Designing a nanobody against a Pedomonas phage head closure protein

Target, possibly a single domain of the protein: MTGAEFLGRMRERVTFEAFTGLDDGLGGVTRGWRRVANGWAAIEMVAVKEETVAQQHARAIRYRLVARKPPGLNPGWRVRWRNRLLGITALADVDGRPELVLLQAREETVS

Starting nanobody (VHH): EVQLVESGGGLVQAGGSLRLSCVASGIIDSDRRMAWYRQPPGNERDWVATIAGSNTHYADSVKGRFTVSRDNAKNTLYLQMNSLEPEDTATYYCWDSRGEIWGQGTLVTVSS

The predicted pose of the binder on its target:
């Protein structure tokens, strides 16, 4: 899929989050995931893998996303989409469109 | 209960090497995203490296010098740090995407 084809399919609202910690002035640090950018993405589910471990079912949902590359994007960030958190597992350039990024991501379980 | 325990930090001269370890309990999915972060004194906690399955990624400041790896049989995440520089001085934290779990940290001090 070319960059132009991706642009026509970037209809999903996403939020990019980065983990940051700041000194709180009391000898500790403020910790947390912060929303650092918003954008539109083309999102495609590319795999659902189910595993049985200790008599429990586990799902590994994998996604491919194309979005405009936010400044400072790195694989330590995550993507919030609807009620899902998507951990970035790979980054790639989009051929012919240096302003776009292809992300491979995995849905992450949080407690 | 899931826990992460970092070890291997210490004092090292510039140009030296250290290997950090992070032992995790309850890892049952080898593809789960794990990472190293570091927090220099008085600064933000910054991302260092991520491993997800066979994919590894590094911050530009450590690329070529640091290697992240995982031993699934021992439930252990490693960070091999070579060619250490004073700016690598920080408390290093292990992170696991399962429940956003953090370890207690291990201090690395690089002297000039």
């Amino acid at each position: 899929m070319t960059g132009a084809e991706f642009l026509g399919r970037m209809r999903e609202r996403v939020t990019f989050e980065a983990f940051t910690g700041l000194d709180d002035g009391l000898g500790g640090v403020t910790r947390g995931w912060r929303r650092v950018a918003n954008g539109w993405a083309a999102i495609e589910m590319v795999a659902v893998k189910e595993e049985t471990v200790a008599q429990q079912h586990a799902r590994a949902i994998r996604y491919r996303l194309v979005a405009r590359k936010p400044p400072g994007l790195n694989p330590g960030w995550r993507v919030r989409w609807r009620n899902r958190l998507l951990g970035i597992t790979a980054l790639a350039d989009v051929d012919g469109r240096p302003e776009l990024v292809l992300l491979q991501a995995r849905e992450e379980t949080v407690s | 209960e899931v826990q992460l325990v970092e070890s291997g930090g210490g004092l090292v001269q510039a140009g030296g090497s250290l290997r950090l370890s992070c032992v995790a309990s309850g890892i049952i999915d080898s593809d789960r995203r794990m990472a190293w972060y570091r927090q220099p004194p008085g600064n933000e906690r910054d991302w260092v490296a991520t491993i997800a399955g066979s994919n590894t990624h590094y911050a530009d400041s450590v690329k070529g010098r640091f290697t992240v790896s995982r031993d699934n049989a021992k439930n252990t995440l490693y960070l091999q740090m070579n060619s250490l520089e004073p700016e690598d001085t920080a408390t290093y934290y292990c992170w696991d995407s399962r429940g956003e779990i953090w370890g207690q940290g291990t201090l690395v001090t690089v002297s000039s």

The site spans target strands bearing F19, W33, G87, T89 and R106, and loops around G21, P75 and E108. The binder meets it with its three complementarity-determining regions (CDRs) and part of its framework. Residues are numbered sequentially along each chain, not by an antibody scheme. All structures and binding effects here are computed, and none is measured.

1. What follows from I to V at position 28 and N to G at position 55? Predicted binding is reduced. Binder I28 in CDR1 only grazes target V53, and N55 in CDR2 grazes target T89 and A90. The variant has no reliable pose, and such faint contacts do not explain the loss. The starting design remains the running best.

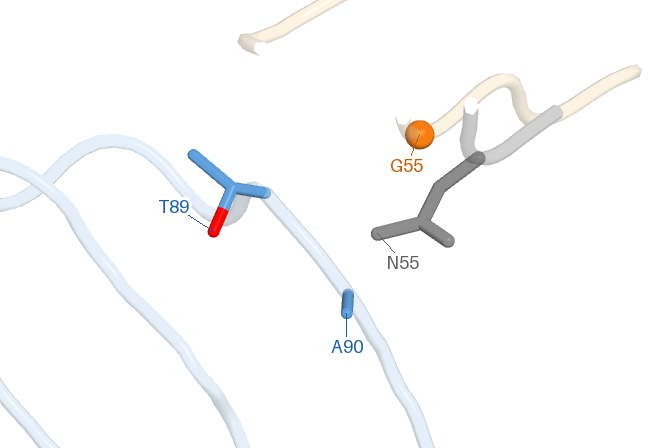
N to G at position 55 beside target T89 and A90, with the old side chain gray, the new one orange and target residues blue, as in all close-ups. Dashes in these pictures mark polar contacts in a single prediction; a bond that most other predictions lack is treated as absent in the text.

2. How does CDR1 take R to I at position 32 and R to M at position 33? The pair is predicted to weaken binding and is dropped. R32 scarcely reaches target R106, but R33 hydrogen-bonds to the backbone of target P75, lies against G87 and forms a salt bridge with E108. Methionine offers neither the charge nor the hydrogen bond, a plausible cause, though the new pose is uncertain.

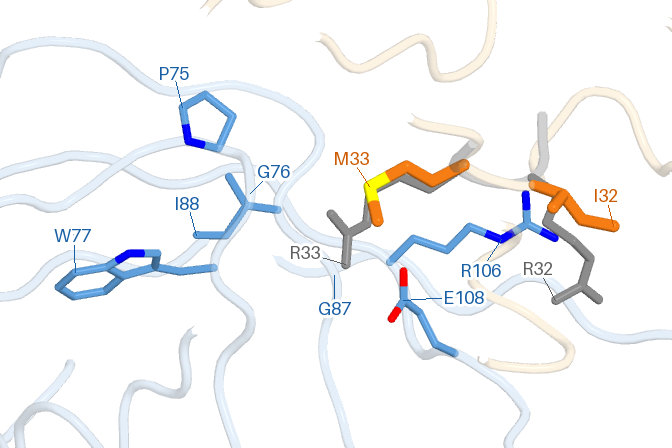
R to M at position 33 and R to I at position 32, laid onto the earlier pose near target P75, R106 and E108.

3. What does S to T at position 97 do alone? It is expected to reduce affinity, so serine stays. In CDR3, S97 rests against target E108. Threonine keeps the hydroxyl and adds a methyl group, but without a dependable pose the reason for the loss is unclear.

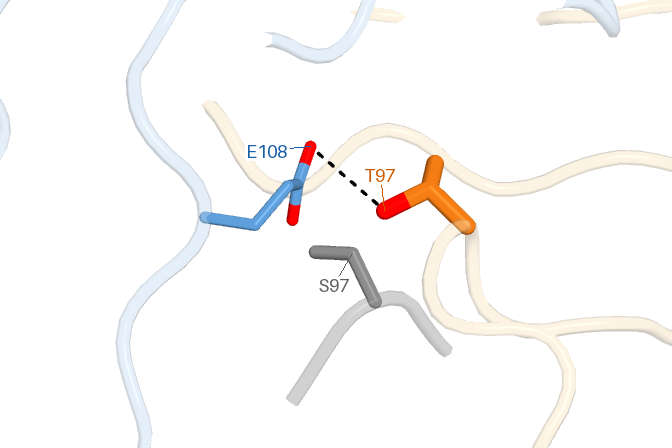
S to T at position 97 beside target E108.

4. What about R to L at position 33 with G to D at position 99? This is a predicted loss, and neither is kept. Leucine cannot reproduce the arginine's polar bonds. In CDR3, G99 shares a backbone hydrogen bond with target T109, and aspartate adds bulk and charge there. The variant cannot be placed with confidence, and either change could be responsible.

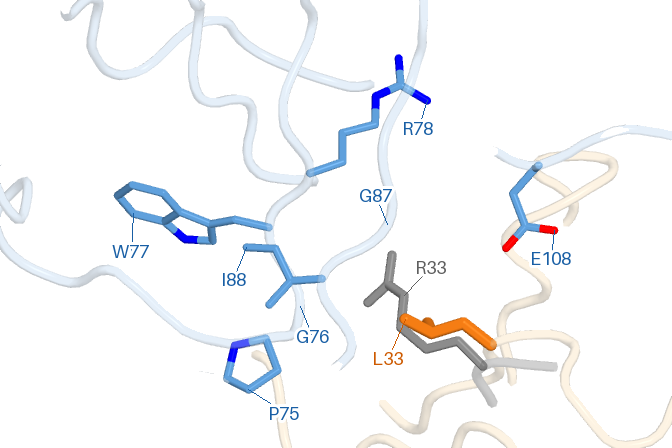
R to L at position 33 near target P75, G87 and E108.

5. How does a variant fare with T to R at position 50, N to T at position 55 and R to K at position 98? Predicted binding weakens, leaving the running best in place. All three original residues make only glancing contact: T50 in CDR2 with target P75 and G76, N55 with T89 and A90, and R98 in CDR3 with T109. The long arginine might crowd the target's P75 loop, but no trustworthy pose confirms this.

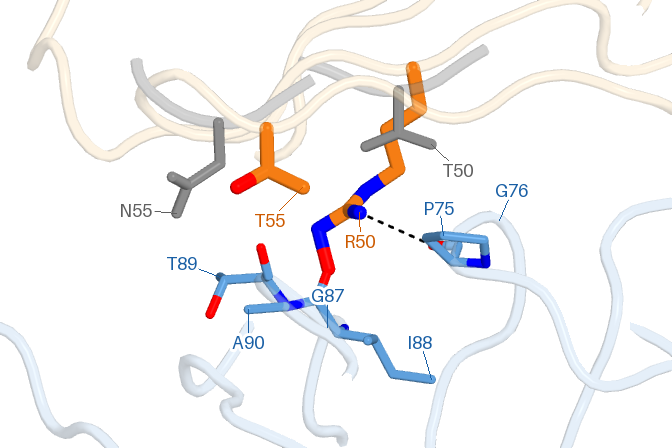
T to R at position 50 and N to T at position 55 near target P75, G76, T89 and A90.

6. What comes of R to T at position 33 and G to I at position 99? They are expected to reduce affinity and are discarded. Threonine is short and uncharged, a poor substitute in the salt bridge to target E108, while branched isoleucine may restrict the backbone that bonds to target T109. The pose is unresolved, so both ideas remain inferences.

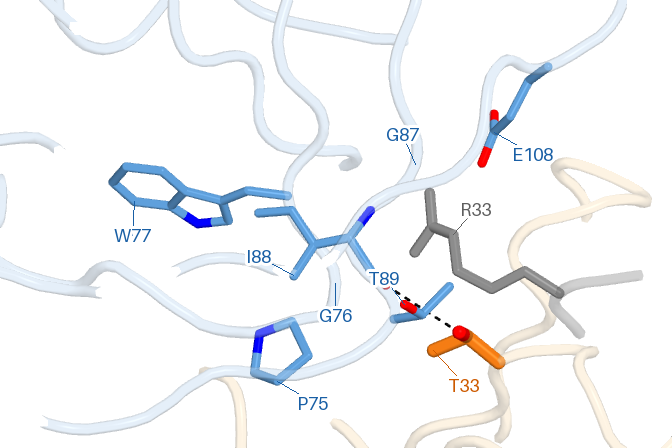
R to T at position 33 near target P75, G87 and E108.

7. What happens with R to F at position 32, A to W at position 52 and S to T at position 97? The result is a predicted gain, and this variant becomes the running best. In CDR2, A52 touches only target T89, whereas W52 spreads across G87 to T89 and R106 to E108. F32 settles against target T109, and T97 hydrogen-bonds to E108.

The pose shifts, and binder R33 adds hydrogen bonds to the backbone of target G76 and W77. Binder D29 leaves both its salt bridge with target R106 and its like-charged neighbor E51, and binder D31 loses its bridge to target R62. The broad tryptophan is an attractive explanation, but it is never tested alone. Since T97 by itself is a predicted loss, context evidently matters.

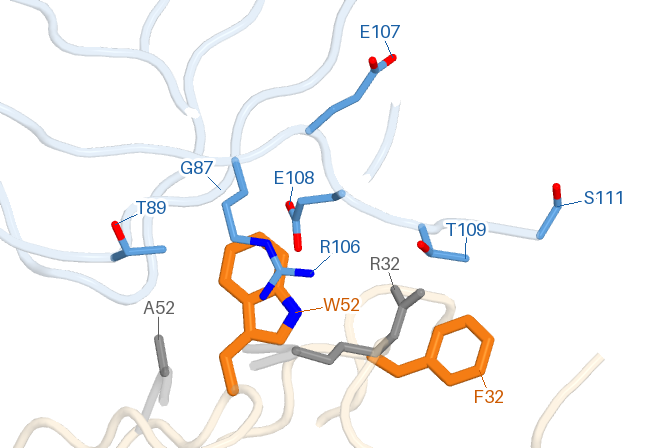
A to W at position 52 and R to F at position 32 against target G87, T89 and R106 to T109.

8. How does CDR3 respond to R to M at position 98 and E to S at position 100? Predicted binding falls sharply, and both are set aside. R98 now leans on target V110, while E100 just skims target F19, R31 and G32. Each replacement removes a charge, but with no credible new pose, these contacts do not account for so large an effect.

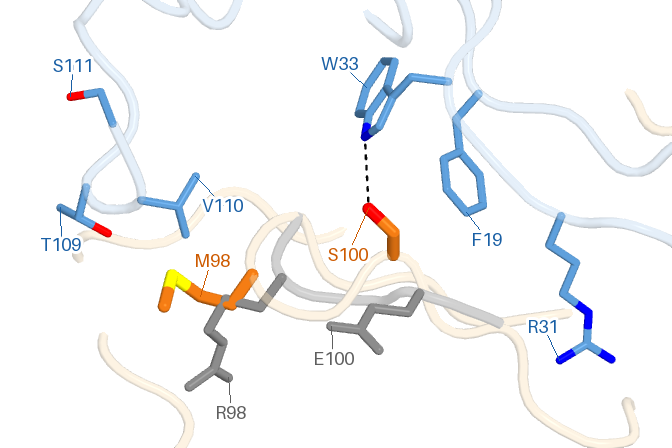
R to M at position 98 and E to S at position 100 near target F19, R31 and V110.

9. And R to Y at position 98 by itself? It is predicted to weaken binding greatly, so arginine stays. The variant finds no convincing pose. Arginine's flexible chain may fit against target V110 in a way that a rigid ring cannot, or its charge may matter.

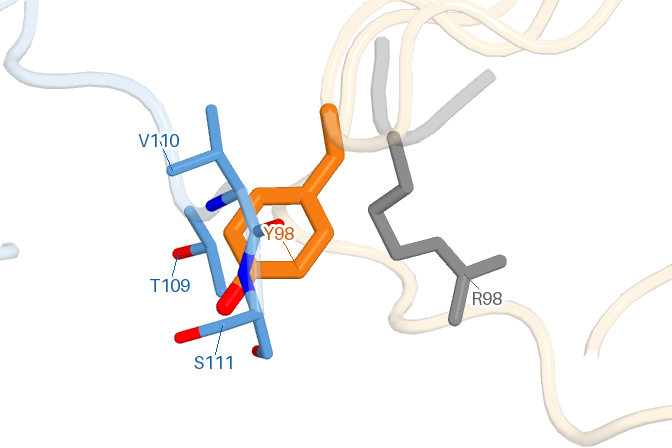
R to Y at position 98, laid onto the earlier pose beside target T109, V110 and S111.

10. What is the effect of H to P at position 57? It is expected to enhance affinity greatly, giving a new running best. In CDR2, binder H57 contacts target P75 and T89 and hydrogen-bonds to the T89 backbone. Proline keeps only the P75 contact, while binder N55 moves onto target T89 and I101 onto target L22. Its compact, rigid ring may seat the binder better, outweighing the lost hydrogen bond.

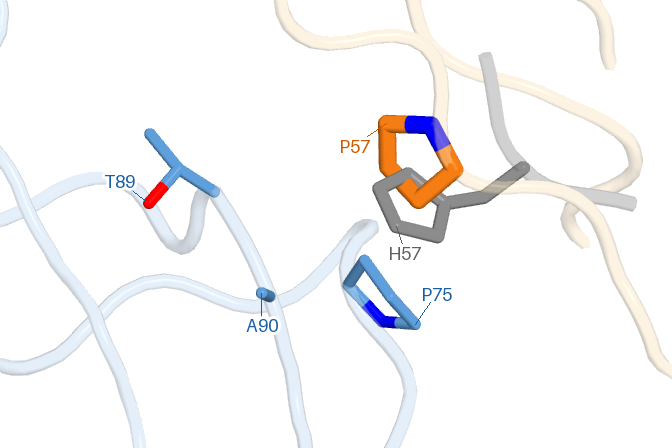
H to P at position 57 beside target P75, T89 and A90.

11. Where do T to G at position 97 and E to A at position 100 lead? Predicted binding is essentially unchanged, and the running best stands. G97 gives up the hydrogen bond to target E108. A100 touches target F19, in place of a salt bridge to target R31 and a backbone bond to L22. Binder R98 gains a backbone bond with target S111, while R33 loses its bond to target G76 and I101 leaves L22. These exchanges seem to balance.

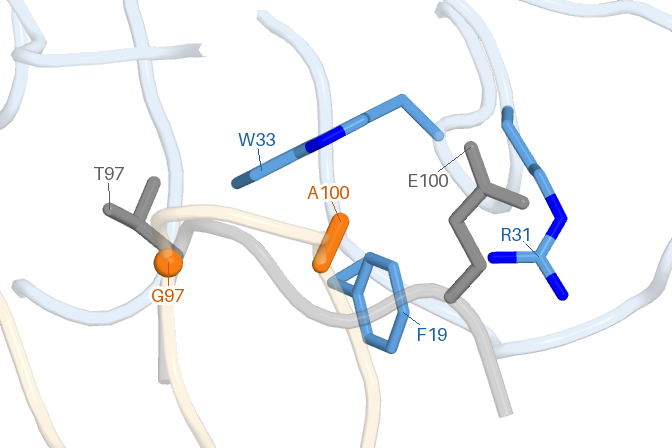
E to A at position 100 and T to G at position 97, with the old binder laid onto the new pose near target F19, R31 and W33.

12. What of R to E at position 98, E to Y at position 100 and I to F at position 101? Together they bring a large predicted loss and are not kept. They reverse the charge beside target V110, remove the salt bridge to target R31 and enlarge the CDR3 side chain on target L22. No firm pose emerges. Position 98 is a suspect, given the effect of tyrosine there.

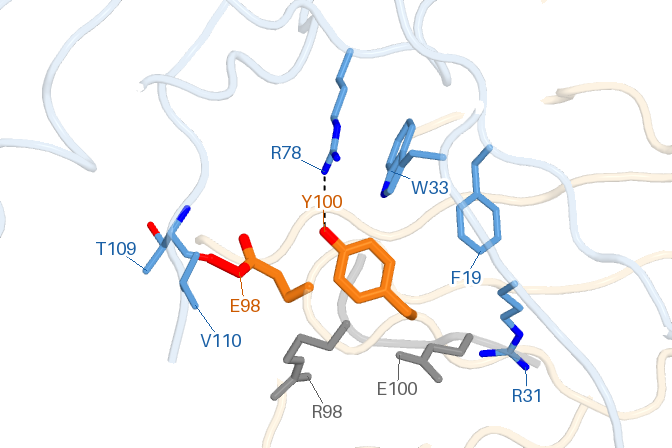
E to Y at position 100 and R to E at position 98 near target R31, W33 and V110.

13. How does CDR1 handle S to F at position 30, F to N at position 32 and R to Q at position 33? The variant is expected to reduce affinity severely and is dropped. S30 merely brushes target R106, but F32 covers T109, and R33 links the backbone of target P75 to W77 with E108. Glutamine can donate hydrogen bonds yet cannot form a salt bridge, which may contribute, although the pose is in doubt.

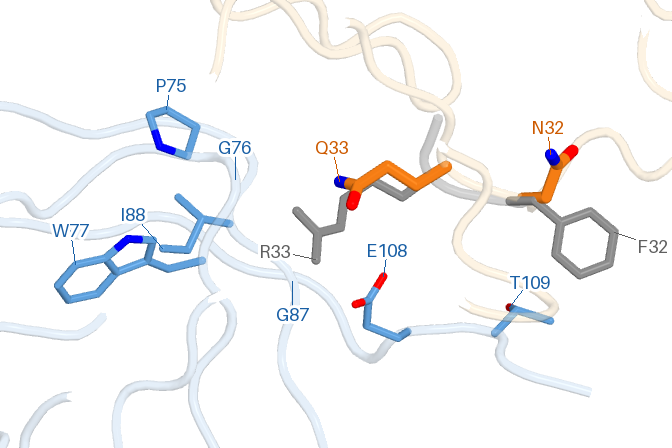
R to Q at position 33 and F to N at position 32, laid onto the earlier pose near target P75, E108 and T109.

14. What does I to W at position 101 change? Predicted binding is about the same, and isoleucine is retained. I101 sits against target L22, whereas the larger tryptophan only grazes target F19 and D23. The L22 contact therefore appears dispensable.

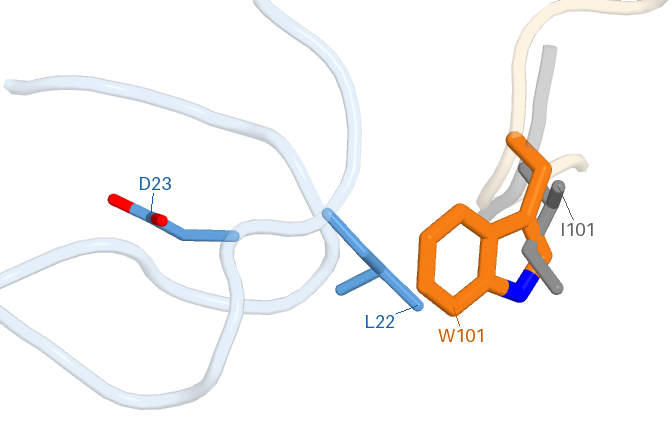
I to W at position 101 near target L22 and D23.

15. What about F to N at position 32 alone? Predicted binding is reduced, so phenylalanine stays. The smaller, polar asparagine hardly reaches target T109, and binder I101 slips off target L22. The ring's nonpolar face probably suits the methyl group of T109 better.

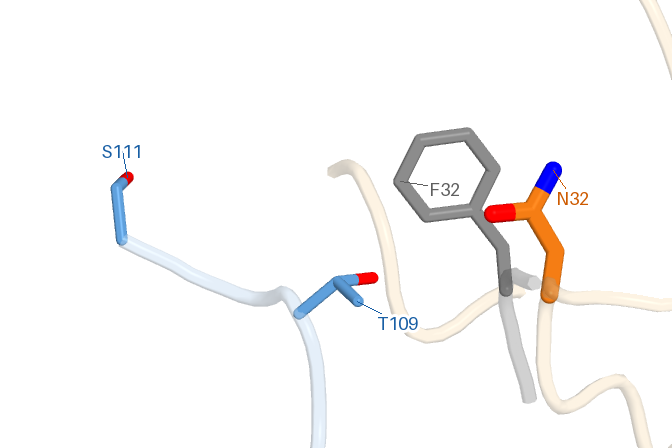
F to N at position 32 beside target T109 and S111.

16. What results from F to R at position 32, P to N at position 57 and T to E at position 97? They are predicted to weaken binding markedly, and none is kept. R32 has no stable target contact. N57 holds target P75 and restores the hydrogen bond to T89. E97 touches target W33 but puts a negative charge near E108, its predecessor's hydrogen-bond partner. Binder D31 gains a bond to target T109, while W52 loses E107 and I101 loses L22. Repulsion and lost packing may both contribute.

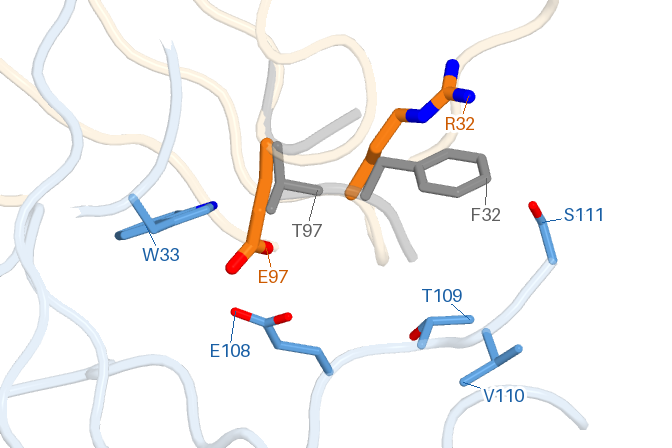
T to E at position 97 and F to R at position 32 near target W33, E108 and T109.

17. How do F to L at position 32 and W to F at position 95 fare? A large predicted loss rules out keeping them. Binder W95 in CDR3 lies against the aromatic target residues F19 and W33. Both replacements are smaller, so they may cover that patch and target T109 less fully, but the variant's placement is too uncertain to tell.

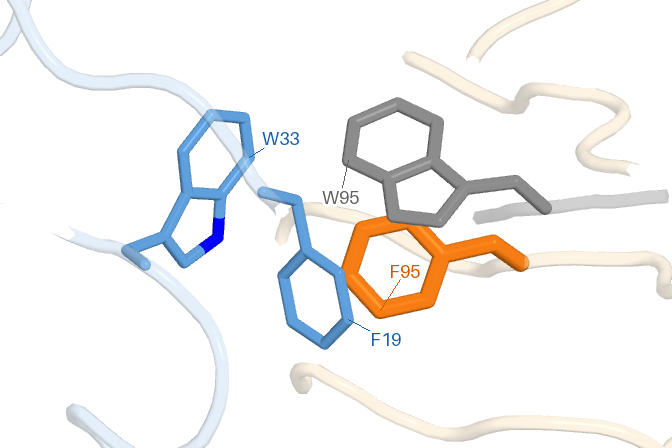
W to F at position 95 beside target F19 and W33.

18. What does F to W at position 32 bring? Predicted binding is much reduced, and F32 remains. Tryptophan keeps target T109 and reaches V110, but binder R33 loses its hydrogen bond to target W77, and I101 leaves target L22. The extra bulk may lever the binder out of its seat.

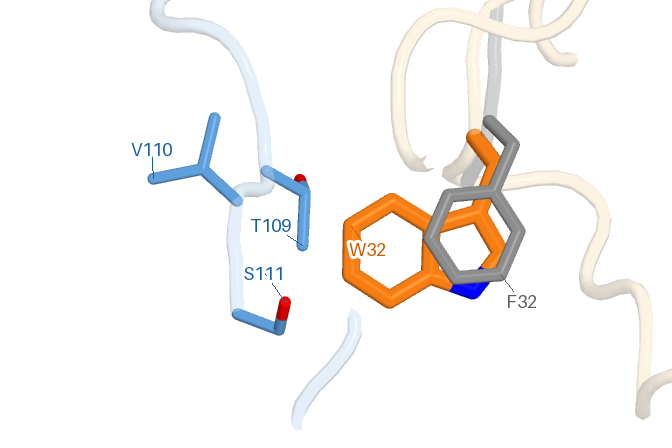
F to W at position 32 beside target T109, V110 and S111.

19. What follows from D to Q at position 31 and G to S at position 99? The pair is expected to enhance affinity and becomes the running best. In CDR1, D31 touches target H57 and forms a salt bridge with R106, whereas the longer, neutral Q31 lies against target T109. S99 only skims target F19, as glycine does. The visible change is at position 31, but neither replacement is tested separately.

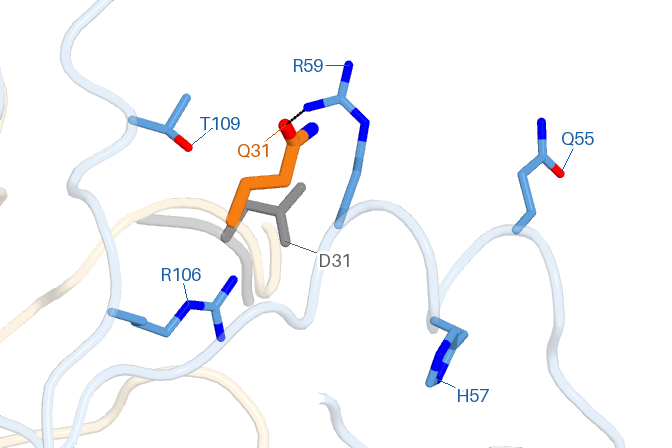
D to Q at position 31 near target H57, R106 and T109.

The best design overall carries Q31, F32, W52, P57, T97 and S99. Its modelled interface is confident, and its predicted binding is far stronger than that of the start.

Final nanobody: EVQLVESGGGLVQAGGSLRLSCVASGIIDSQFRMAWYRQPPGNERDWVATIWGSNTPYADSVKGRFTVSRDNAKNTLYLQMNSLEPEDTATYYCWDTRSEIWGQGTLVTVSS

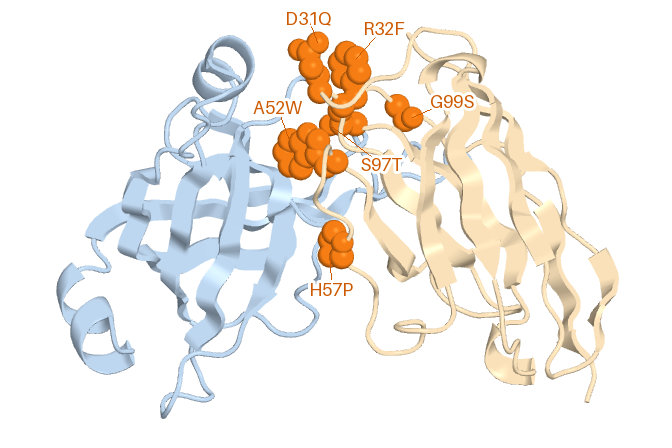
The final complex, with the target pale blue, the binder pale orange and side chains that differ from the start as orange spheres.

For this target, the predictions favor broad packing around a polar anchor. That anchor appears to be binder R33, bonded to the backbone of target P75 and G76 and paired with E108. Every variant lacking it is a predicted loss, though all carry other changes. Around it, the favored design places a large aromatic at position 52 over target G87, T89 and R106 to E108, proline at 57 against P75, and phenylalanine at 32 with glutamine at 31 against T109. Binder W95 covers target F19 and W33, and R98 rests on V110. Framework W47 lies on target N74 to G76, and W102 on F19.

The predictions argue against asparagine or tryptophan at position 32 and tyrosine at 98, and less directly against an acid at 97 near target E108 or a smaller ring at 95. Positions 100 and 101 look more tolerant. They also favor fit over simply adding contacts: proline at 57 gives up a hydrogen bond for a large predicted gain, while tryptophan at 32 touches more of the target for a large predicted loss.